# Interface replacements in a nanobody designed against an Rrf2 regulator

The target was an Rrf2-family transcriptional regulator from Deferribacterales.

Target sequence: MAEYITREVDYAIRIVAYLAGKDERIKIDEICKKLYLKRPFVIKIIHKLNKCHILKTYTGKNGGILLAMDVSELSLYDIFQCLGFKTTINICTEKPEHCELNPICNITTFFAGIEKSLVNKLKNAKIKDFIFNDEDLNKM

Starting nanobody, numbered sequentially rather than by antibody convention: QVQLVETGGGLVQPGGSLRLSCTASGFTYEYYVMTWYRQAPGKQRELVAVIFTGTGTTNYTDSVRGRFTISRDNTKNMVYLQMNSLKPEDTAVYYCNVKGGNSWGQGTQVTVSS

Folding the sequences together gives this model.
Amino acid sequence: MAEYITREVDYAIRIVAYLAGKDERIKIDEICKKLYLKRPFVIKIIHKLNKCHILKTYTGKNGGILLAMDVSELSLYDIFQCLGFKTTINICTEKPEHCELNPICNITTFFAGIEKSLVNKLKNAKIKDFIFNDEDLNKM
Amino acid sequence: QVQLVETGGGLVQPGGSLRLSCTASGFTYEYYVMTWYRQAPGKQRELVAVIFTGTGTTNYTDSVRGRFTISRDNTKNMVYLQMNSLKPEDTAVYYCNVKGGNSWGQGTQVTVSS
Repeated sequence: MAEYITREVDYAIRIVAYLAGKDERIKIDEICKKLYLKRPFVIKIIHKLNKCHILKTYTGKNGGILLAMDVSELSLYDIFQCLGFKTTINICTEKPEHCELNPICNITTFFAGIEKSLVNKLKNAKIKDFIFNDEDLNKM
Repeated sequence: QVQLVETGGGLVQPGGSLRLSCTASGFTYEYYVMTWYRQAPGKQRELVAVIFTGTGTTNYTDSVRGRFTISRDNTKNMVYLQMNSLKPEDTAVYYCNVKGGNSWGQGTQVTVSS
């Protein structure tokens, strides 16, 4: 069964939640080691999150990565939006003009309701509630 | 196709204010991260402010925090940048963009000088 959350979204949430517990610049290699993530994917994700100003990146010998947003304000929905992840579950709600069953609006209405509920939960899910640290990761 | 047009630039004295507008077409703000960038002569384009149109969450580069306010009007497909307490170093061409967009408009010139 294919997972709804993409690998990119999953990794981005992990990276942000880890950085949210830090008060100093963190090297990419530490992120990779602590979160068991491949470096090429981490670099791509950090670049995207930096373009949305969710993270700050600093170059050079004393460089690293910091969370750039308040943990009480940053939501999972903001991360999804930064990565361009669509929260649709059903193709008829995403592309109504391409759906063969478009005239059967009860099905589309049902999935639109579920998608609205999902969006509301994601908007209310703040990073402060998902912060974890090295001790948590060592128990994995 | 996303089309973005910047307006509202001008010449202003230090300490003054300007409000930039970004008129947008071809998308809904609830799915996009909308940004303001600026580019001073001889410098690279830099991020100024971001708004997450789905939540209204905002962020700013350190040099403008507390002076600039990004906002949205989803009913008009507009994003605004209110710039207060302007300084000579804010002089630049200002651009709006959507994350993932490949097109840039002409921008709007902001000049802060006495």

All structures and effects described here came from computation, and none was measured experimentally.

## Round 1: F52Y and N59D

The CDR2 replacements F52Y and N59D scored below the starting design, which remained the parent. F52 had nestled among target C52, I54, M69 and D78, while N59 hydrogen-bonded to the target backbone at H53 and A68. The variant could not be placed reliably, but an added hydroxyl may suit that largely nonpolar patch poorly, and aspartate lacks asparagine's hydrogen-bond donor.

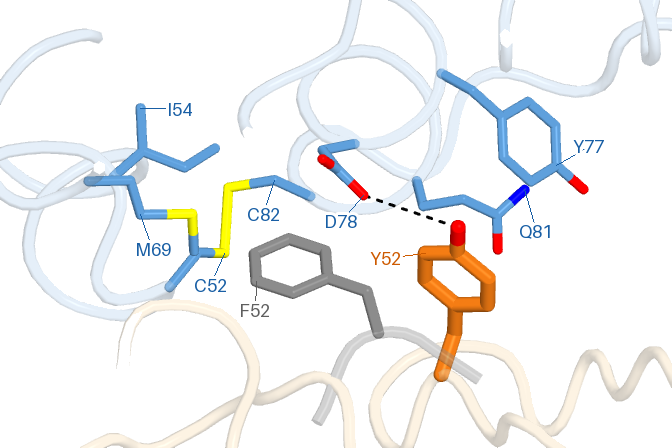
F52Y, with the old side chain gray, the new one orange and target residues including C52, I54, M69 and D78 blue. Each close-up shows one of several predicted models, with close polar atoms joined by dashes; a bond that most other predictions lack is treated as absent in the text.

## Round 2: T55I and N59S

Predicted affinity fell with T55I and N59S in CDR2. T55 had hydrogen-bonded to target D78 and rested against Y77 and K123. No dependable binding mode emerged, though isoleucine cannot make that bond, and serine may be too short to reach N59's backbone partners.

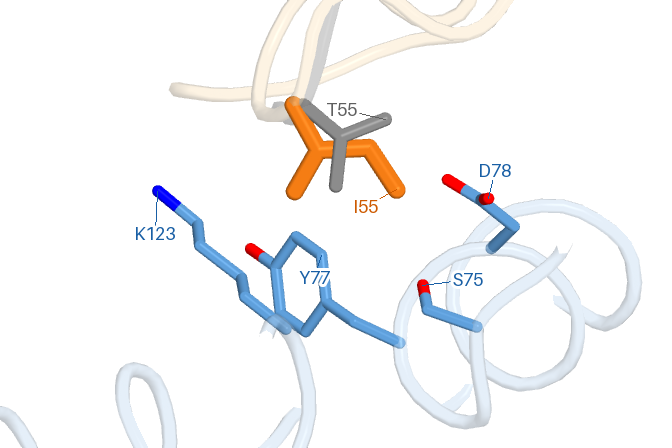
T55I, overlaid on the parent's pose, beside target Y77, D78 and K123.

## Round 3: E30N and F52L

Together, E30N in CDR1 and F52L were predicted to be deleterious. E30 had only grazed target Q81, so losing the F52 ring seemed the likelier cause. Leucine might cover target C52, I54 and M69 less fully, although the variant's placement was uncertain.

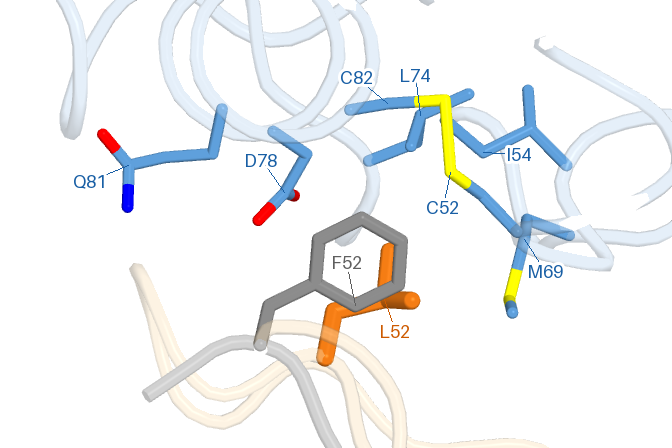
F52L among target C52, I54, M69 and D78.

## Round 4: Y32L and T57V

Y32L in CDR1 with T57V in CDR2 was expected to hurt. Y32 had scarcely reached target Q81, whereas T57 lay against target M69 and hydrogen-bonded to D78. The new contacts were unresolved, but valine keeps threonine's shape without its hydroxyl, suggesting that the bond mattered.

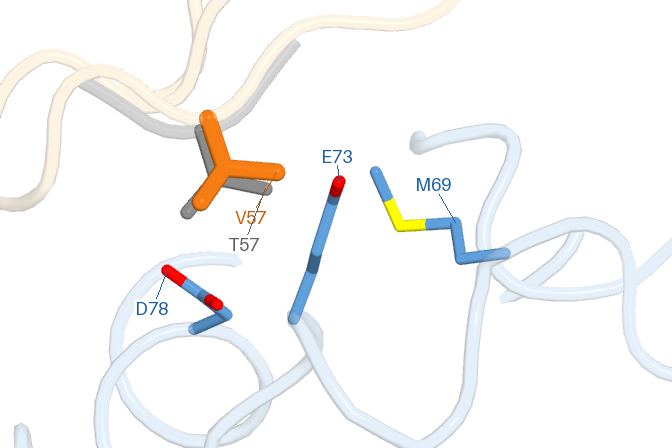
T57V beside target M69, E73 and D78.

## Round 5: T57S and K99I

Predicted affinity rose with T57S and the CDR3 replacement K99I, and this variant became the parent. S57 kept the hydrogen bond to target D78 while shedding threonine's packing. K99 had lain against target C52 and C82 and bonded to the C82 backbone; I99 instead leaned on target K51 and C52. A nonpolar side chain may fit there better than a positive charge near target K51, though neither replacement was tested alone.

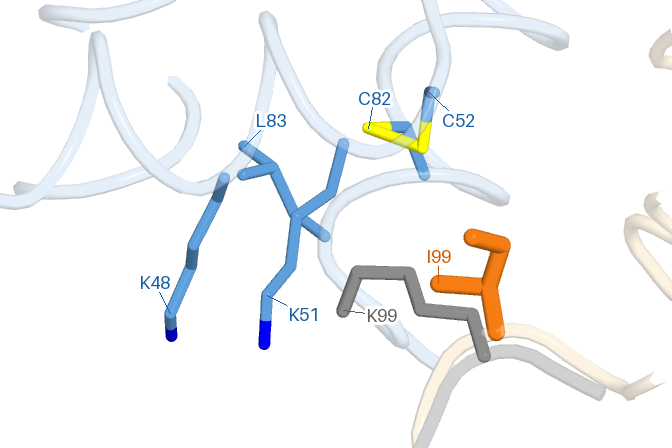
K99I with target K51, C52 and C82.

## Round 6: Y29D and T58N

Y29D in CDR1 and T58N in CDR2 scored above the parent, and both were carried forward. Y29 had made no lasting contact, but D29 formed a salt bridge with target K86. Binder position 58 merely brushed target M69 before and after, making the charge pair the more plausible, if unproven, explanation.

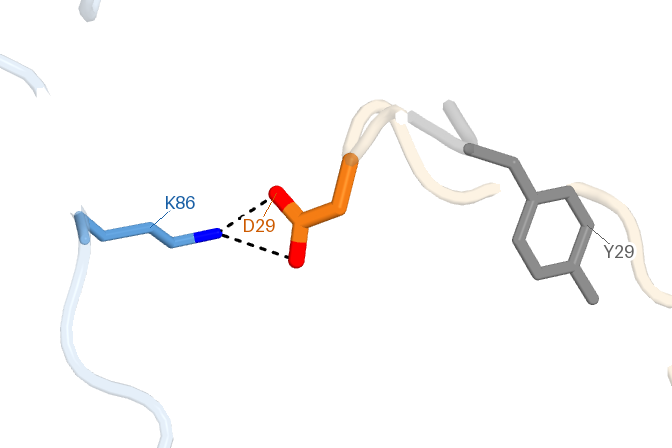
Y29D and target K86.

## Round 7: D29Y and I99K

The reversions D29Y and I99K were predicted to be very harmful and were discarded. They removed the carboxylate that paired with target K86 and returned a positive charge to the neighbourhood of target K51. Either could have mattered, and the modelled complex was too uncertain to distinguish them.

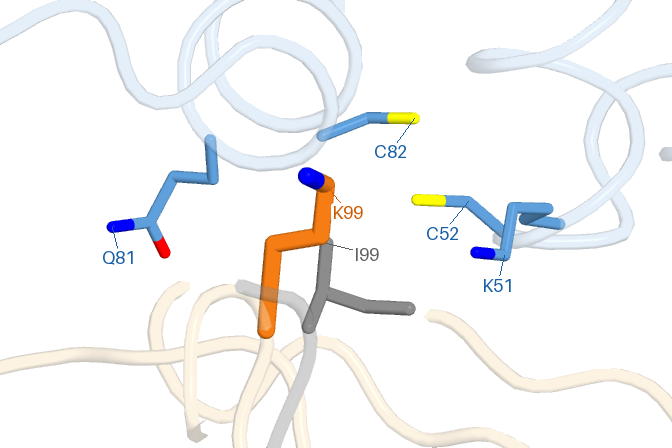
I99K near target K51, C52, Q81 and C82.

## Round 8: V33I and G54E

With V33I in CDR1 and G54E in CDR2, predicted affinity fell sharply. Locally both looked reasonable: I33 extended valine's contact with target Q81 to C52 and C82, while E54 met target Y77 and traded glycine's backbone hydrogen bond to K123 for a salt bridge. Binder Y31 also gained contact with target Q81.

However, binder D29 lost its salt bridge, and V50 and F52 both came away from target C52. The added bulk may have shifted the nanobody, costing more than the new contacts returned.

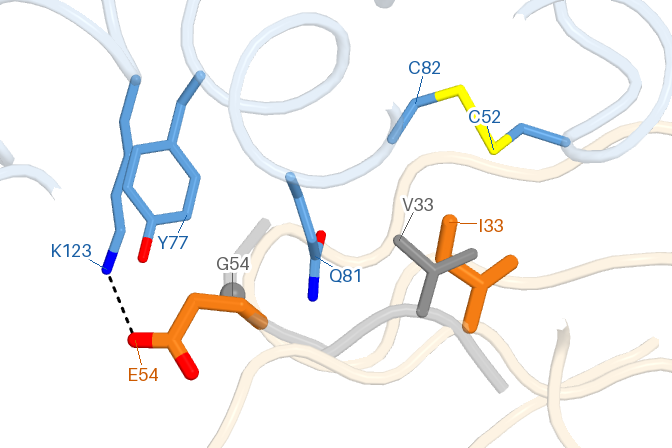
V33I and G54E with target C52, Y77, Q81, C82 and K123.

## Round 9: T55R and N59D

The variant carrying T55R and N59D scored far below the parent. Arginine might have paired with target D78, but no convincing arrangement appeared. It was probably too large for threonine's place beside target Y77 and K123, while D59 again lacked the amide that had bonded to the target backbone.

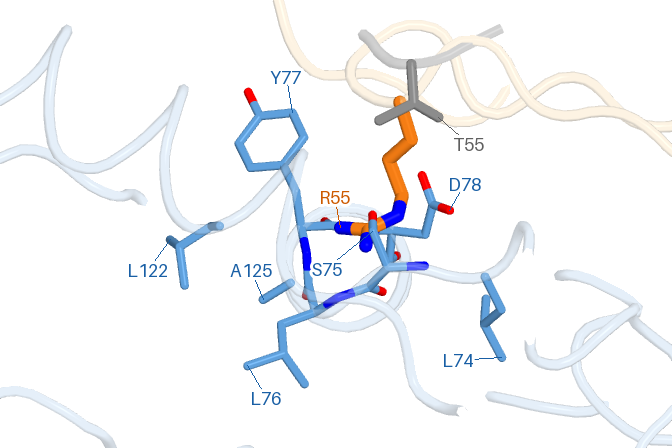
T55R, superposed on the parent's pose, near target S75, Y77 and D78.

## Round 10: D29S and F52D

D29S plus F52D was expected to hurt badly. Serine could not preserve the salt bridge to target K86, and D52 would bring a negative charge to a largely hydrophobic patch bordering target D78. This was chemical inference, since the variant had no trustworthy placement.

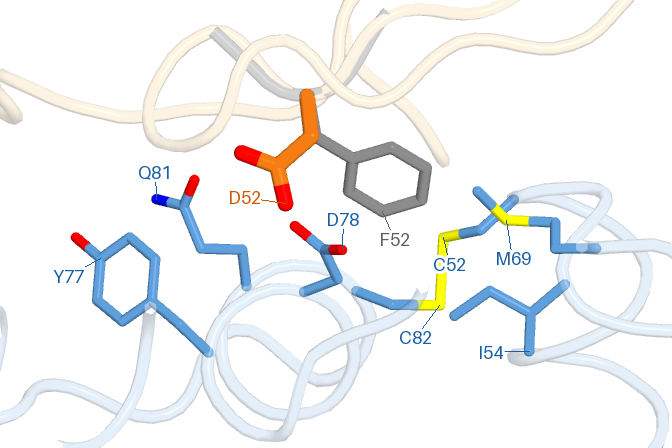
F52D, overlaid on the parent's pose, among target C52, I54, M69 and D78.

## Round 11: S57Y and I99E

The combination of S57Y and I99E was predicted to be strongly deleterious. Tyrosine probably held its hydroxyl too far out to reproduce serine's bond to target D78, and glutamate put a charge where isoleucine had met target K51 and C52. The new contacts could not be established.

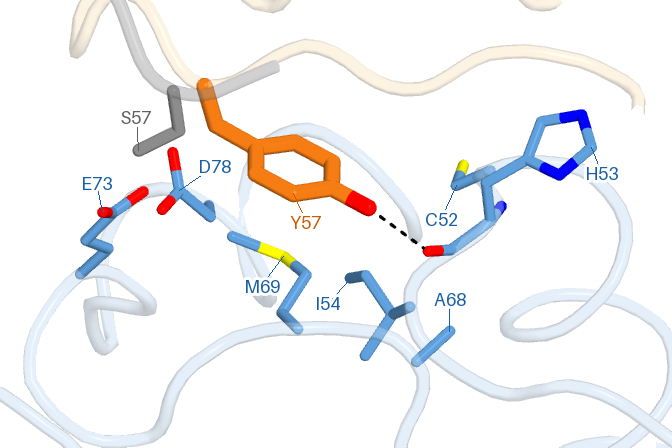
S57Y with target H53, M69, E73 and D78.

## Round 12: Y31F and Y32N

Y31F and Y32N in CDR1 lowered predicted affinity. Y31 had rested on target Y77 and made a backbone hydrogen bond to Q81, whereas F31 only skimmed Q81. Binder position 32 stayed marginal, so the loss probably lay at 31, although a missing hydroxyl did not directly explain a lost backbone bond.

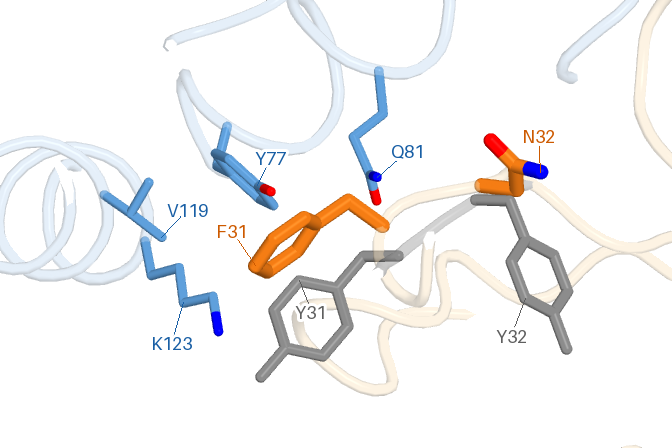
Y31F and Y32N beside target Y77, Q81 and K123.

## Round 13: Y32R and T55R

Introducing Y32R and T55R gave a design that scored far below the parent. Its binding geometry was unclear. Since Y32 had been peripheral, suspicion again fell on exchanging T55, with its short hydrogen-bonding link to target D78, for a long charged side chain.

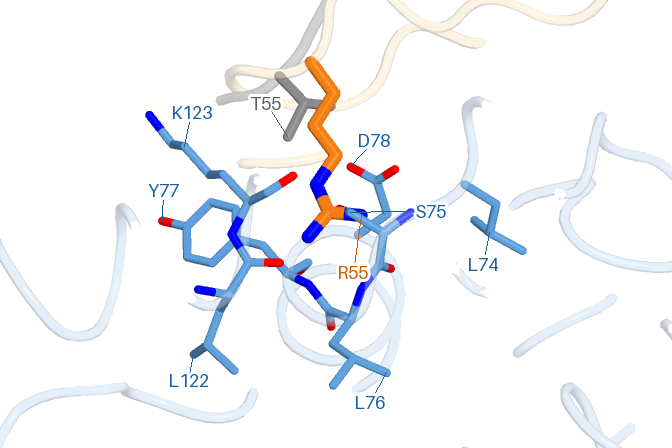
T55R, laid onto the parent's pose, with target Y77, D78 and K123.

## Round 14: Y31D and N102D

Y31D and the CDR3 replacement N102D were predicted to be beneficial, and both entered the parent. D31 gave up tyrosine's backbone bond to target Q81 but stayed against target Y77, hydrogen-bonded to it and formed a salt bridge with K123. Binder position 102 had no persistent contact either way, so the polar pairing at 31 was the likelier contributor, though it was not isolated.

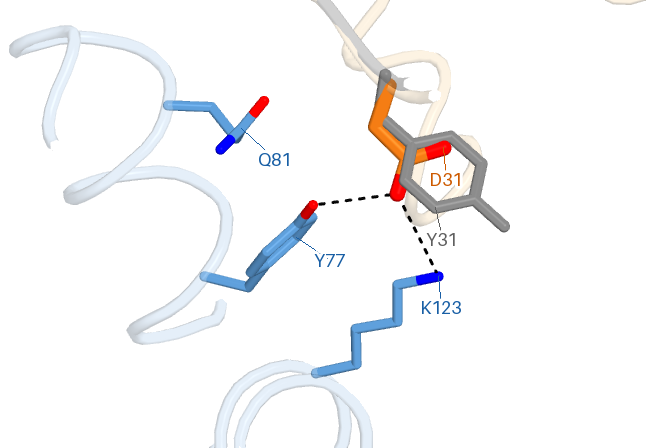
Y31D with target Y77, Q81 and K123.

## Round 15: V33T and F52N

Predicted affinity dropped steeply with V33T and F52N. V33 had lain against target Q81, and F52 had covered the patch around target C52, I54 and M69. Making both polar presumably weakened that packing, but the model offered no reliable view of the result.

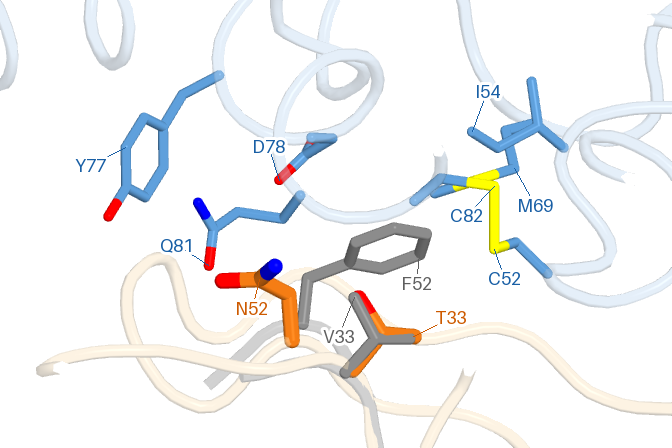
F52N and V33T, superposed on the parent's pose, near target C52, I54, M69 and Q81.

## Round 16: D31Y and I99E

D31Y paired with I99E was predicted to be very harmful, leaving the parent unchanged. Y31 still touched target Y77 but lost the hydrogen bond to it and the salt bridge to K123. E99 kept contact with target C52, lost C82 and gained a salt bridge to K51, which apparently could not offset the losses.

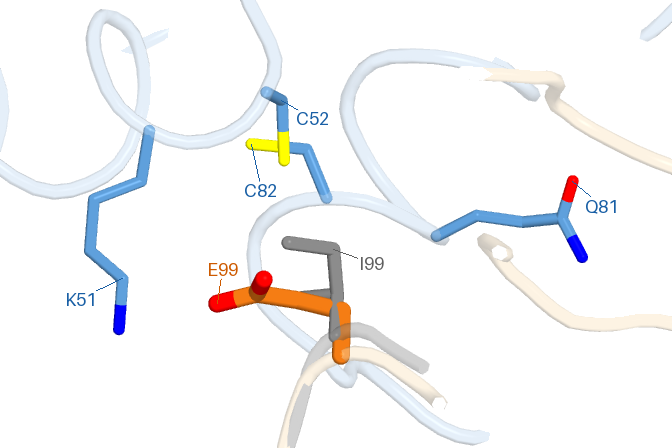
I99E beside target K51, C52, Q81 and C82.

## The design with Y29D, Y31D, T57S, T58N, K99I and N102D

The best design came from round 14. It scored far above the start, and its interface was predicted with confidence.

Final sequence: QVQLVETGGGLVQPGGSLRLSCTASGFTDEDYVMTWYRQAPGKQRELVAVIFTGTGSNNYTDSVRGRFTISRDNTKNMVYLQMNSLKPEDTAVYYCNVIGGDSWGQGTQVTVSS

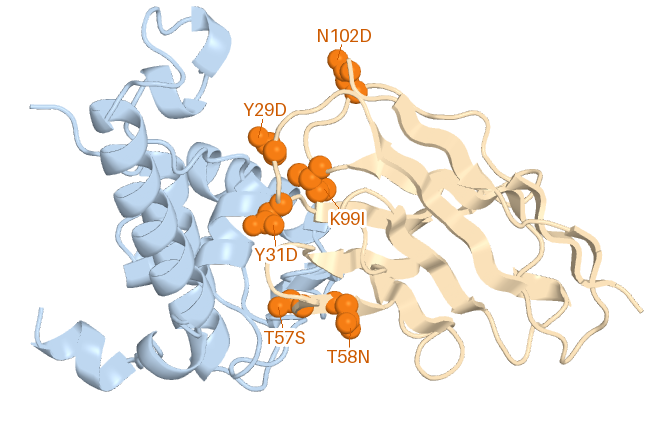
The final complex, with the target pale blue, the nanobody pale orange and side chains that differ from the start as orange spheres.

The predictions favored an interface built on CDR2: phenylalanine at 52 against target C52, I54 and M69, small hydroxyl side chains at 55 and 57 bonding to target D78, and asparagine at 59 reaching the target's loop backbone. Around this core, they favored nonpolar isoleucine at binder position 99 and aspartate at 31, facing target Y77 and K123. Aspartate at binder position 29 was less certain, because its salt bridge to target K86 was absent from the final interface.

Since replacements came in pairs, each preference remained an inference. The predictions disfavored variants that replaced binder F52 or N59, enlarged positions 55 or 57 or removed their hydroxyls, put either charge at 99, or added bulk at 33 and 54 together, even when a new salt bridge formed.